The target was a bacterial protein containing an extradiol ring-cleavage dioxygenase LigAB LigA subunit domain. Its site comprised helices and adjoining loops, with charged side chains set among hydrophobic ones.

Target sequence, possibly one domain of the protein: MTDIDKALLDPTSVFKTPEDVLKAHDLTREQKIEILRRWEYDARELQVADDESMTGGSNNLLQRVLESLSALGYVPDPDKEPPTMQG

Starting antibody Fv: VH: EVQLVESGGGLVQPGRSLRLSCTASGFTFRKALMSWVRQAPGKGLEWVAEISKQGSITHTEYAESVKGRFTISRDDSKSIVYLQMNSLRTEDTALYYCTRIQLITDRSTGDYYFAMDVWGKGTTVTVSS VL: DIQMTQSPSSVSASVGDRVTITCRASQSLGSSLNWYQQKPGKAPKLLIYAASRLQSGVPSRFSGSGSGTDFTLTISSLQPEDFASYFCQQLDYPPVTFGGGTKVEME

A model of the two together, with the target as the first chain:
Amino acid sequence: MTDIDKALLDPTSVFKTPEDVLKAHDLTREQKIEILRRWEYDARELQVADDESMTGGSNNLLQRVLESLSALGYVPDPDKEPPTMQG
Amino acid sequence: EVQLVESGGGLVQPGRSLRLSCTASGFTFRKALMSWVRQAPGKGLEWVAEISKQGSITHTEYAESVKGRFTISRDDSKSIVYLQMNSLRTEDTALYYCTRIQLITDRSTGDYYFAMDVWGKGTTVTVSS
Amino acid sequence: DIQMTQSPSSVSASVGDRVTITCRASQSLGSSLNWYQQKPGKAPKLLIYAASRLQSGVPSRFSGSGSGTDFTLTISSLQPEDFASYFCQQLDYPPVTFGGGTKVEME
């Protein structure tokens, strides 16, 4: 049984990979989208930090999250796509 | 002008295999969630399988009644969804529909809704001795 | 699995009648319930999504209401083309499940 509140607060504390969210049979499609959107936000924060250090650190994480969201039919909000990352 | 066209149905003996195809047109197929739903003669609707959009991820789900026997797959370059049906049983006799699962976002509330908004006309599978 | 119980299983009605079909889910769906129409020999067609939202091209005599576990499809004034079977559906909780259907037939 998935701890939804914990997953929404920190997806990595519940799931090893974004794809594992898709496989969770006790979650609704909407809950999966919300967890992955939180993960997207977290992954974008990591991406910004890596860009500022001029070395890559988050290999494929953001892409995997976005692909997992796409597998649920979600289209990313354009207002949240820019590299500057909205709050 | 969104269309789904199923093919590949027929009469087969129990224990044999059959592959259904669903050709899609009129929408961006590679981003679509696709599903198969079947209807036995004179009966209601039963979801069979679904397949998520491809990228580096392919996610499939199956009804318990077909798990291990049926395989859903897709070819995005041809805009085709397949249903490989192995070890067919008489209870698999049905009209098989291809359908698209569409996500609908209510931007005023932020809610997400899903519906099977496009259906094909179906292809008939009869499993009989 | 979420069980979807439709009632009645059939209804005999005349053109102009008000027809009400109910669907009960074994657990709360919020507003995530769909209704489909299936005319004889044809594929199902989406009528209503999100419990009450009409799909594009669906006549306004169709309406949906309810939330949680109890949902209703209403046809305010039955037309000849409305004699069909109607199915409720949830697809938020795997596996996807449909109600058993309601056949609306001419009296």

Numbering ran sequentially along each chain. In the starting model, target R29 formed a salt bridge with heavy-chain E50 and hydrogen bonds with the CDR-L3 backbone. CDR-H3 lay against target E30, I33 and Y74, while CDR-H2 met target L22 and the helix carrying E67 and A71.

All structures were computed, and every statement about binding came from a prediction rather than a measurement. Each variant was compared with the reference, the best design so far, which was initially the starting Fv.

## Variant 1

Heavy-chain F114→E with light-chain Y93→H was predicted to diminish binding sharply. The phenylalanine had rested against target R29 and I33, and the tyrosine against target T28. The variant could not be placed reliably. A charge beside hydrophobic I33 was a plausible cost, though neither replacement was tested alone.

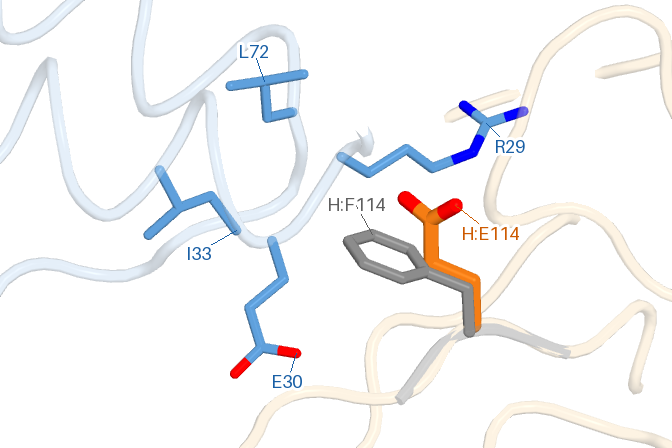
Heavy-chain F114→E, overlaid on the reference pose, with the old side chain gray, the new one orange, and target R29, E30, I33 and L72 blue. Here and below, any dashes link polar atoms that lie close in one sampled model; only those that persist from model to model count as bonds in the text.

## Variant 2

Pairing heavy-chain L33→Y with light-chain L91→T greatly diminished predicted binding. The leucines had touched target L72 and R29, respectively, and no dependable pose emerged without them. Tyrosine may have crowded the first contact, or the shorter threonine may have left the second poorly packed.

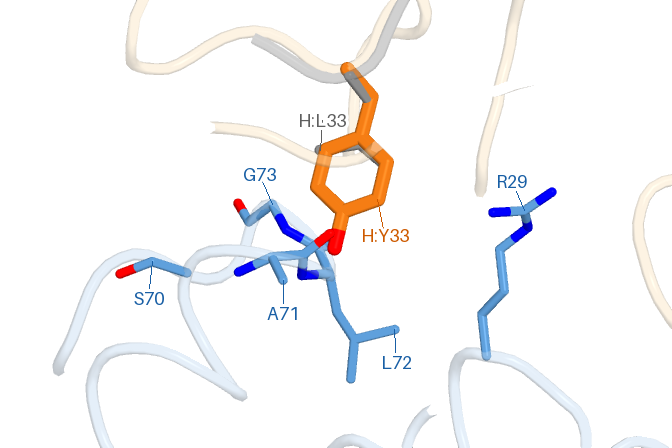
Heavy-chain L33→Y, overlaid on the reference pose near target A71, L72 and G73.

## Variant 3

Heavy-chain S56→L and L103→T were together predicted to diminish binding. The serine had hydrogen-bonded to target E67, and the leucine had covered target G73. The new contacts were uncertain, but losing a hydroxyl at one site or nonpolar surface at the other could have contributed.

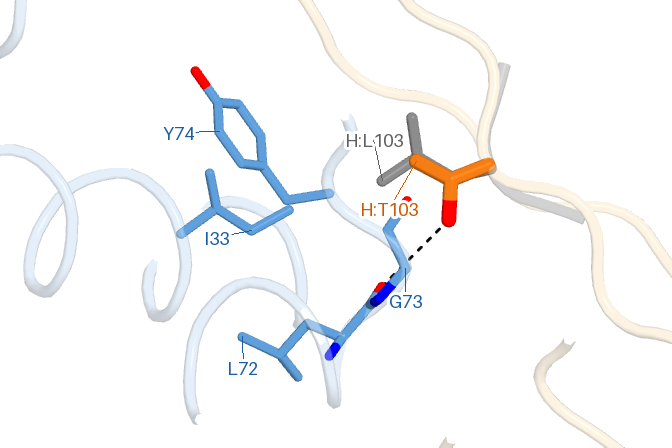
Heavy-chain L103→T beside target I33, L72, G73 and Y74.

## Variant 4

Heavy-chain Y112→F with F114→Y left predicted binding about the same. Heavy-chain F112 still met target I33 and Y74, but lost the E30 contact and lay against R37 without the former hydrogen bond. Heavy-chain Y114 kept its packing and added a hydrogen bond to the target L72 backbone. Gains and losses may have cancelled, and the pair was not kept.

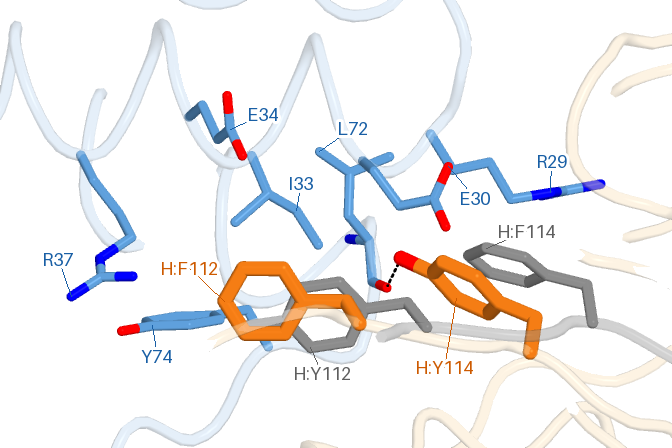
Heavy-chain Y112→F and F114→Y among target R29, I33, R37, L72 and Y74.

## Variant 5

Modelled binding diminished steeply with heavy-chain S56→G and Y112→S. These removed the hydroxyl that had bonded to target E67 and the side chain that had spanned target E30, I33, R37 and Y74. The pose was unresolved, and such small residues probably could not supply the same contacts.

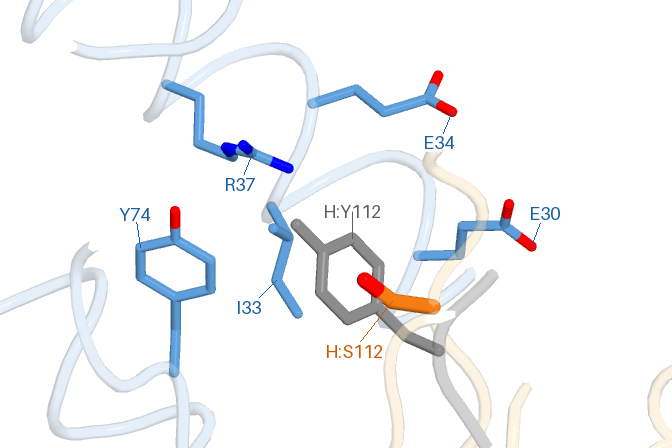
Heavy-chain Y112→S facing target E30, I33, R37 and Y74.

## Variant 6

In CDR-H2, heavy-chain S52→D and H59→E were predicted to diminish binding greatly. The serine had hydrogen-bonded to the target A71 backbone, and the histidine had leaned on target L22. No trustworthy arrangement resulted. Carboxylates may have been costly to bury against these uncharged partners.

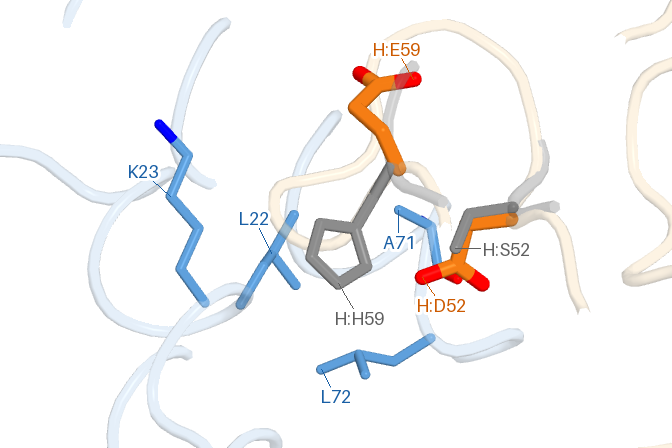
Heavy-chain S52→D and H59→E, overlaid on the reference pose beside target L22, K23, A71 and L72.

## Variant 7

The charge reversals heavy-chain E50→R and light-chain D92→K strongly diminished computed binding. The glutamate had paired with target R29, while the aspartate had touched target T28 and bonded to R29 backbone to backbone. Although the new geometry was uncertain, repulsion from that arginine was a likely explanation.

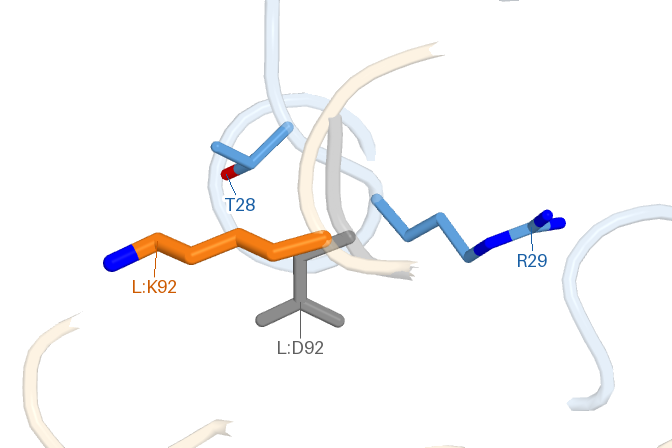
Light-chain D92→K, overlaid on the reference pose next to target T28 and R29.

## Variant 8

Heavy-chain L103→I with light-chain L91→Q was predicted to diminish binding by a wide margin. The original leucines had contacted target G73 and R29, respectively, and the variant had no reliable placement. Altered branching or added polarity could have disturbed that fit.

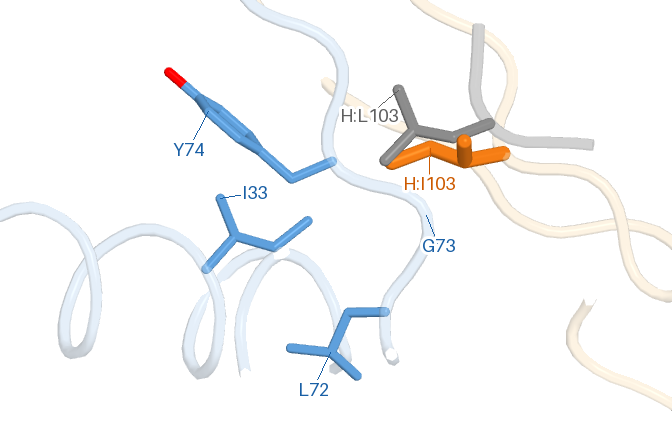
Heavy-chain L103→I near target I33, L72, G73 and Y74.

## Variant 9

On its own, heavy-chain Y112→P diminished predicted binding. The tyrosine had packed against target E30, I33 and Y74 and bonded to R37, whereas the proline's contacts could not be assigned. Loss of the aromatic ring or a constrained CDR-H3 backbone may have been responsible.

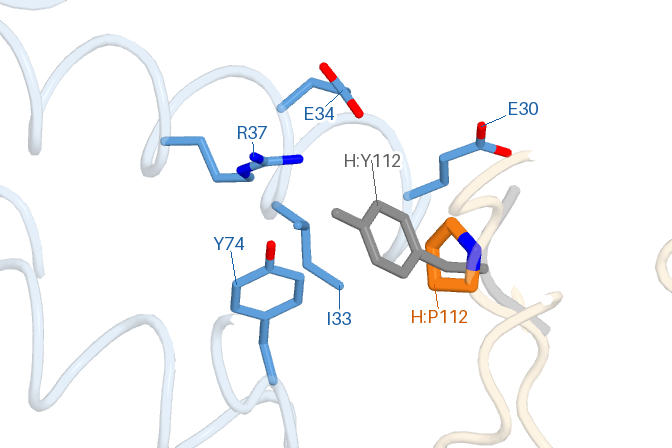
Heavy-chain Y112→P opposite target E30, I33, R37 and Y74.

## Variant 10

Light-chain P94→I was predicted to boost binding greatly, and this variant became the reference. Proline had only grazed target H25 and L27, while isoleucine settled against H25. Heavy-chain E61 also gained packing and a hydrogen bond with target H25, and the heavy-chain Y112 backbone bonded to target E30. A larger hydrophobic side chain on a less constrained CDR-L3 may have helped both chains seat.

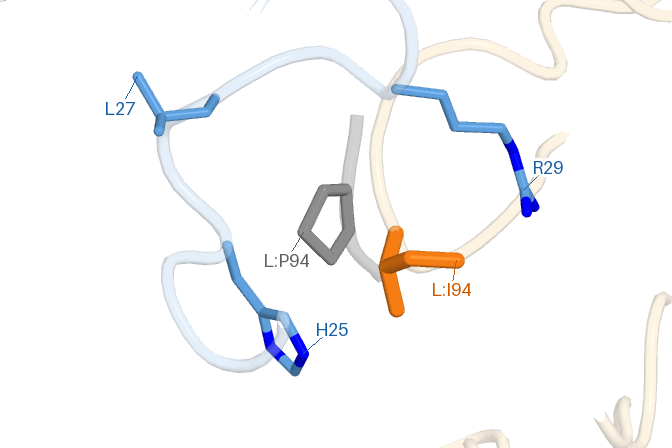
Light-chain P94→I beside target H25, L27 and R29.

## Variant 11

Heavy-chain K31→N made no appreciable difference to expected binding and was not retained. Neither residue at this CDR-H1 position had a consistent contact with the target.

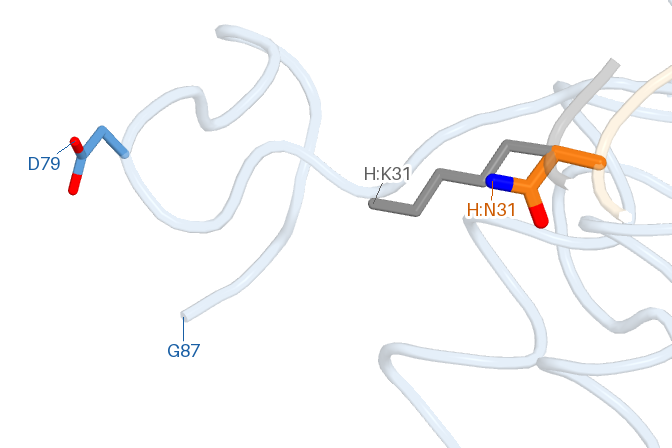
Heavy-chain K31→N shown with target D79 and G87.

## Variant 12

Together, heavy-chain D111→R and Y112→H boosted predicted binding, and both entered the reference. The aspartate had placed a negative charge near target E30. Arginine scarcely reached that residue, suggesting relief from repulsion more than new attraction. Histidine preserved the tyrosine's packing and backbone bond, and traded a hydrogen bond to target R37 for one to E30. Light-chain Y93 lost contact with target D26. Either replacement could have supplied the gain.

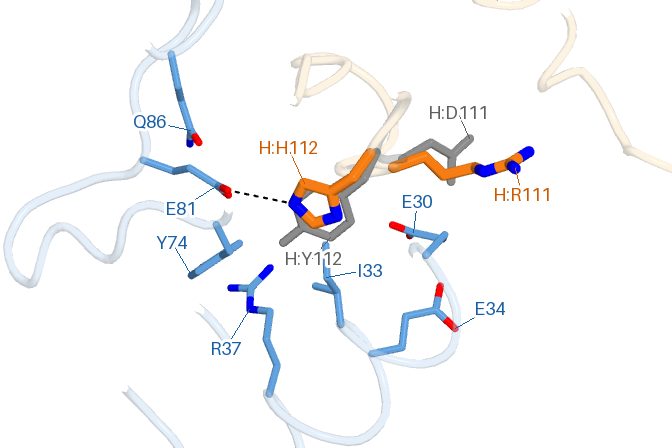
Heavy-chain D111→R and Y112→H among target E30, I33, R37 and Y74.

## Variant 13

Predicted binding held steady with light-chain L91→I, so leucine stayed. The backbone hydrogen bond to target R29 survived, although packing against it was lost, suggesting that this packing was dispensable when the residue remained hydrophobic.

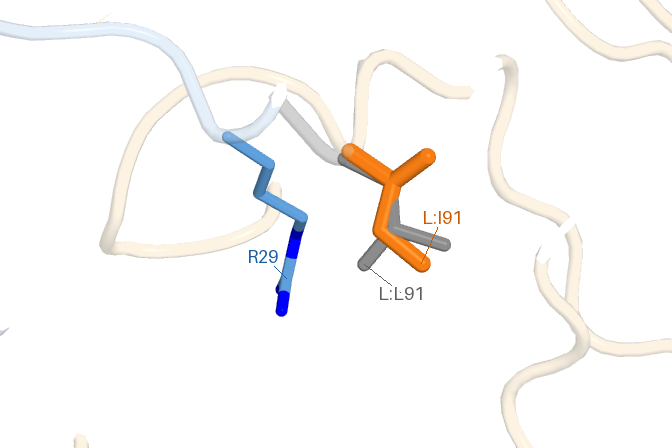
Light-chain L91→I next to target R29.

## Variant 14

Heavy-chain Q102→P with L103→G was predicted to diminish binding severely. Position 102 had no persistent target contact before or after, but the leucine had covered target G73 and Y74, and glycine merely brushed G73. Heavy-chain S52 lost its bond to target A71, and heavy-chain Q54 left target S70 and A71 as heavy-chain K53 met S70. Lost packing, a proline-altered loop, or both may have unsettled CDR-H2.

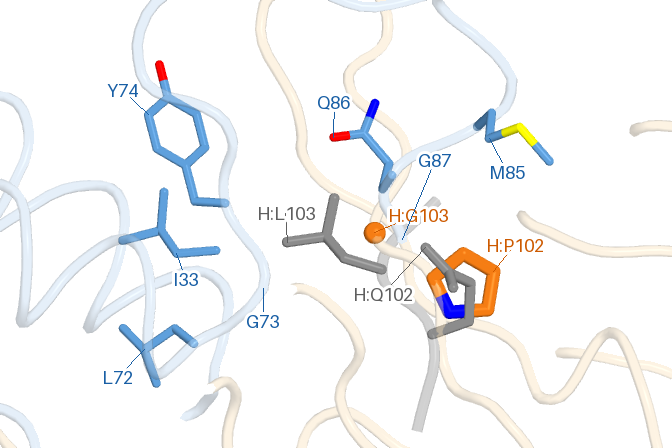
Heavy-chain Q102→P and L103→G with target I33, L72, G73 and Y74.

## Variant 15

With heavy-chain T105→N, computed binding was essentially unchanged, and the reference stood. Neither polar side chain engaged the target steadily from this part of CDR-H3.

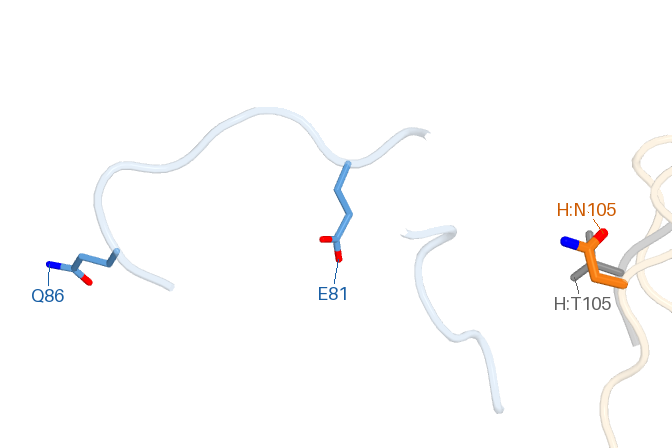
Heavy-chain T105→N shown with target E81 and Q86.

## Variant 16

Heavy-chain H59→Y and R111→Y were predicted to boost binding and were carried forward. Heavy-chain Y59 kept the contact with target L22 but not K23, while heavy-chain Y111 packed against target E30, which arginine had hardly touched. Light-chain Y93 regained target D26. The broad rings may have fitted these surfaces better, though their contributions were not separated.

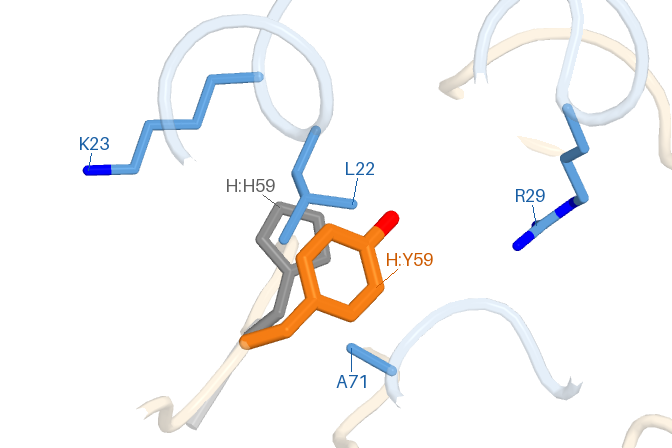
Heavy-chain H59→Y near target L22, K23, R29 and A71.

## Variant 17

Heavy-chain T105→L neither boosted nor diminished predicted binding appreciably and was set aside. Like threonine, leucine found no lasting target contact, so its extra hydrophobic surface apparently went unused.

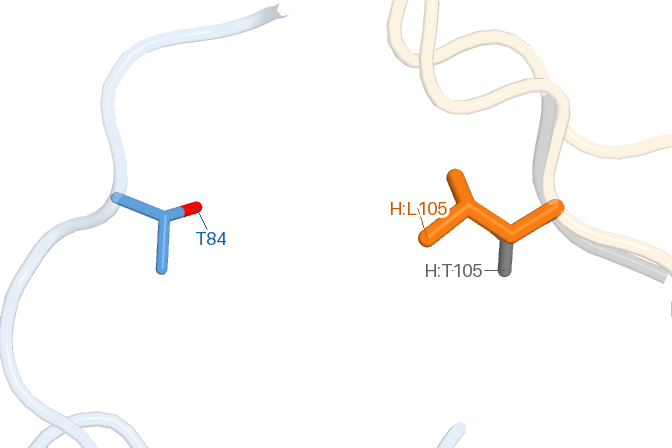
Heavy-chain T105→L shown with target T84.

## Variant 18

Combining heavy-chain G55→N and T109→N diminished modelled binding. Glycine had lightly touched target E67, whereas heavy-chain N55 hydrogen-bonded to target S70. Position 109 still had no steady contact. The pose shifted, bringing heavy-chain L33 against target L72 and heavy-chain K53 into a hydrogen bond with target S70. Meanwhile, heavy-chain S52 lost its bond to target A71, and heavy-chain Q54 lost its packing on target S70 and A71. The new contacts apparently did not repay this rearrangement.

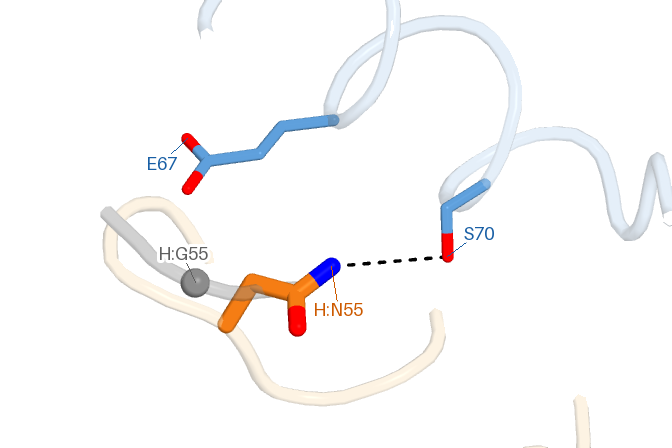
Heavy-chain G55→N beside target E67 and S70.

## Final reference

Variant 16 ranked highest and was predicted to bind far better than the start. It carried light-chain P94→I and heavy-chain H59→Y, D111→Y (by way of arginine) and Y112→H, and its interface was modelled with confidence.

Final sequence: VH: EVQLVESGGGLVQPGRSLRLSCTASGFTFRKALMSWVRQAPGKGLEWVAEISKQGSITYTEYAESVKGRFTISRDDSKSIVYLQMNSLRTEDTALYYCTRIQLITDRSTGYHYFAMDVWGKGTTVTVSS VL: DIQMTQSPSSVSASVGDRVTITCRASQSLGSSLNWYQQKPGKAPKLLIYAASRLQSGVPSRFSGSGSGTDFTLTISSLQPEDFASYFCQQLDYIPVTFGGGTKVEME

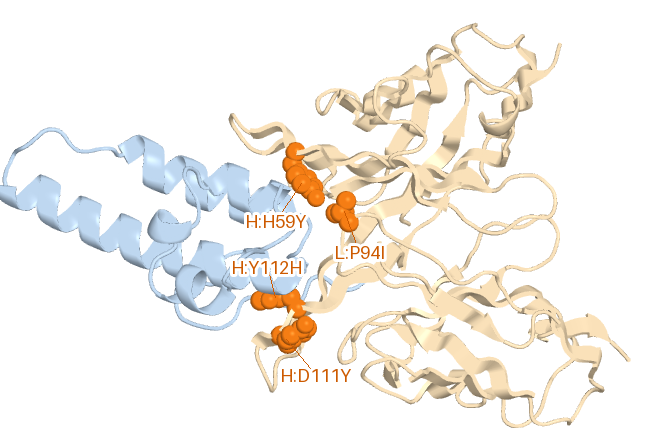
The whole final complex, with the target pale blue, the binder pale orange, and side chains that differ from the start as orange spheres.

## What the predictions favored

Around target R29, the predictions favored an acidic heavy-chain E50, an aromatic residue at heavy-chain 114, and backbone hydrogen bonds from light-chain 91 and 92, with leucine or isoleucine at 91. Isoleucine at light-chain 94 had the clearest individual support, although its packing on target H25 was not a steady feature of the final model.

Along target E30, I33 and Y74, they favored an uncharged tyrosine at heavy-chain 111, an aromatic ring such as histidine at 112, and leucine at 103. In CDR-H2, the preferred arrangement had small hydrogen-bonding serines at heavy-chain 52 and 56 facing target A71 and E67, with glycine at heavy-chain 55. Heavy-chain Q54 and I57 packed on that same helix, and heavy-chain Y59 on target L22.

The predictions argued against positive charges near target R29, acids at heavy-chain 52, 59, 111 or 114, and small residues at heavy-chain 103 or 112. Most of these preferences rested on paired replacements and so remained tentative for any single position. Replacements at heavy-chain 31 and 105, which lacked steady contacts, offered no predicted benefit.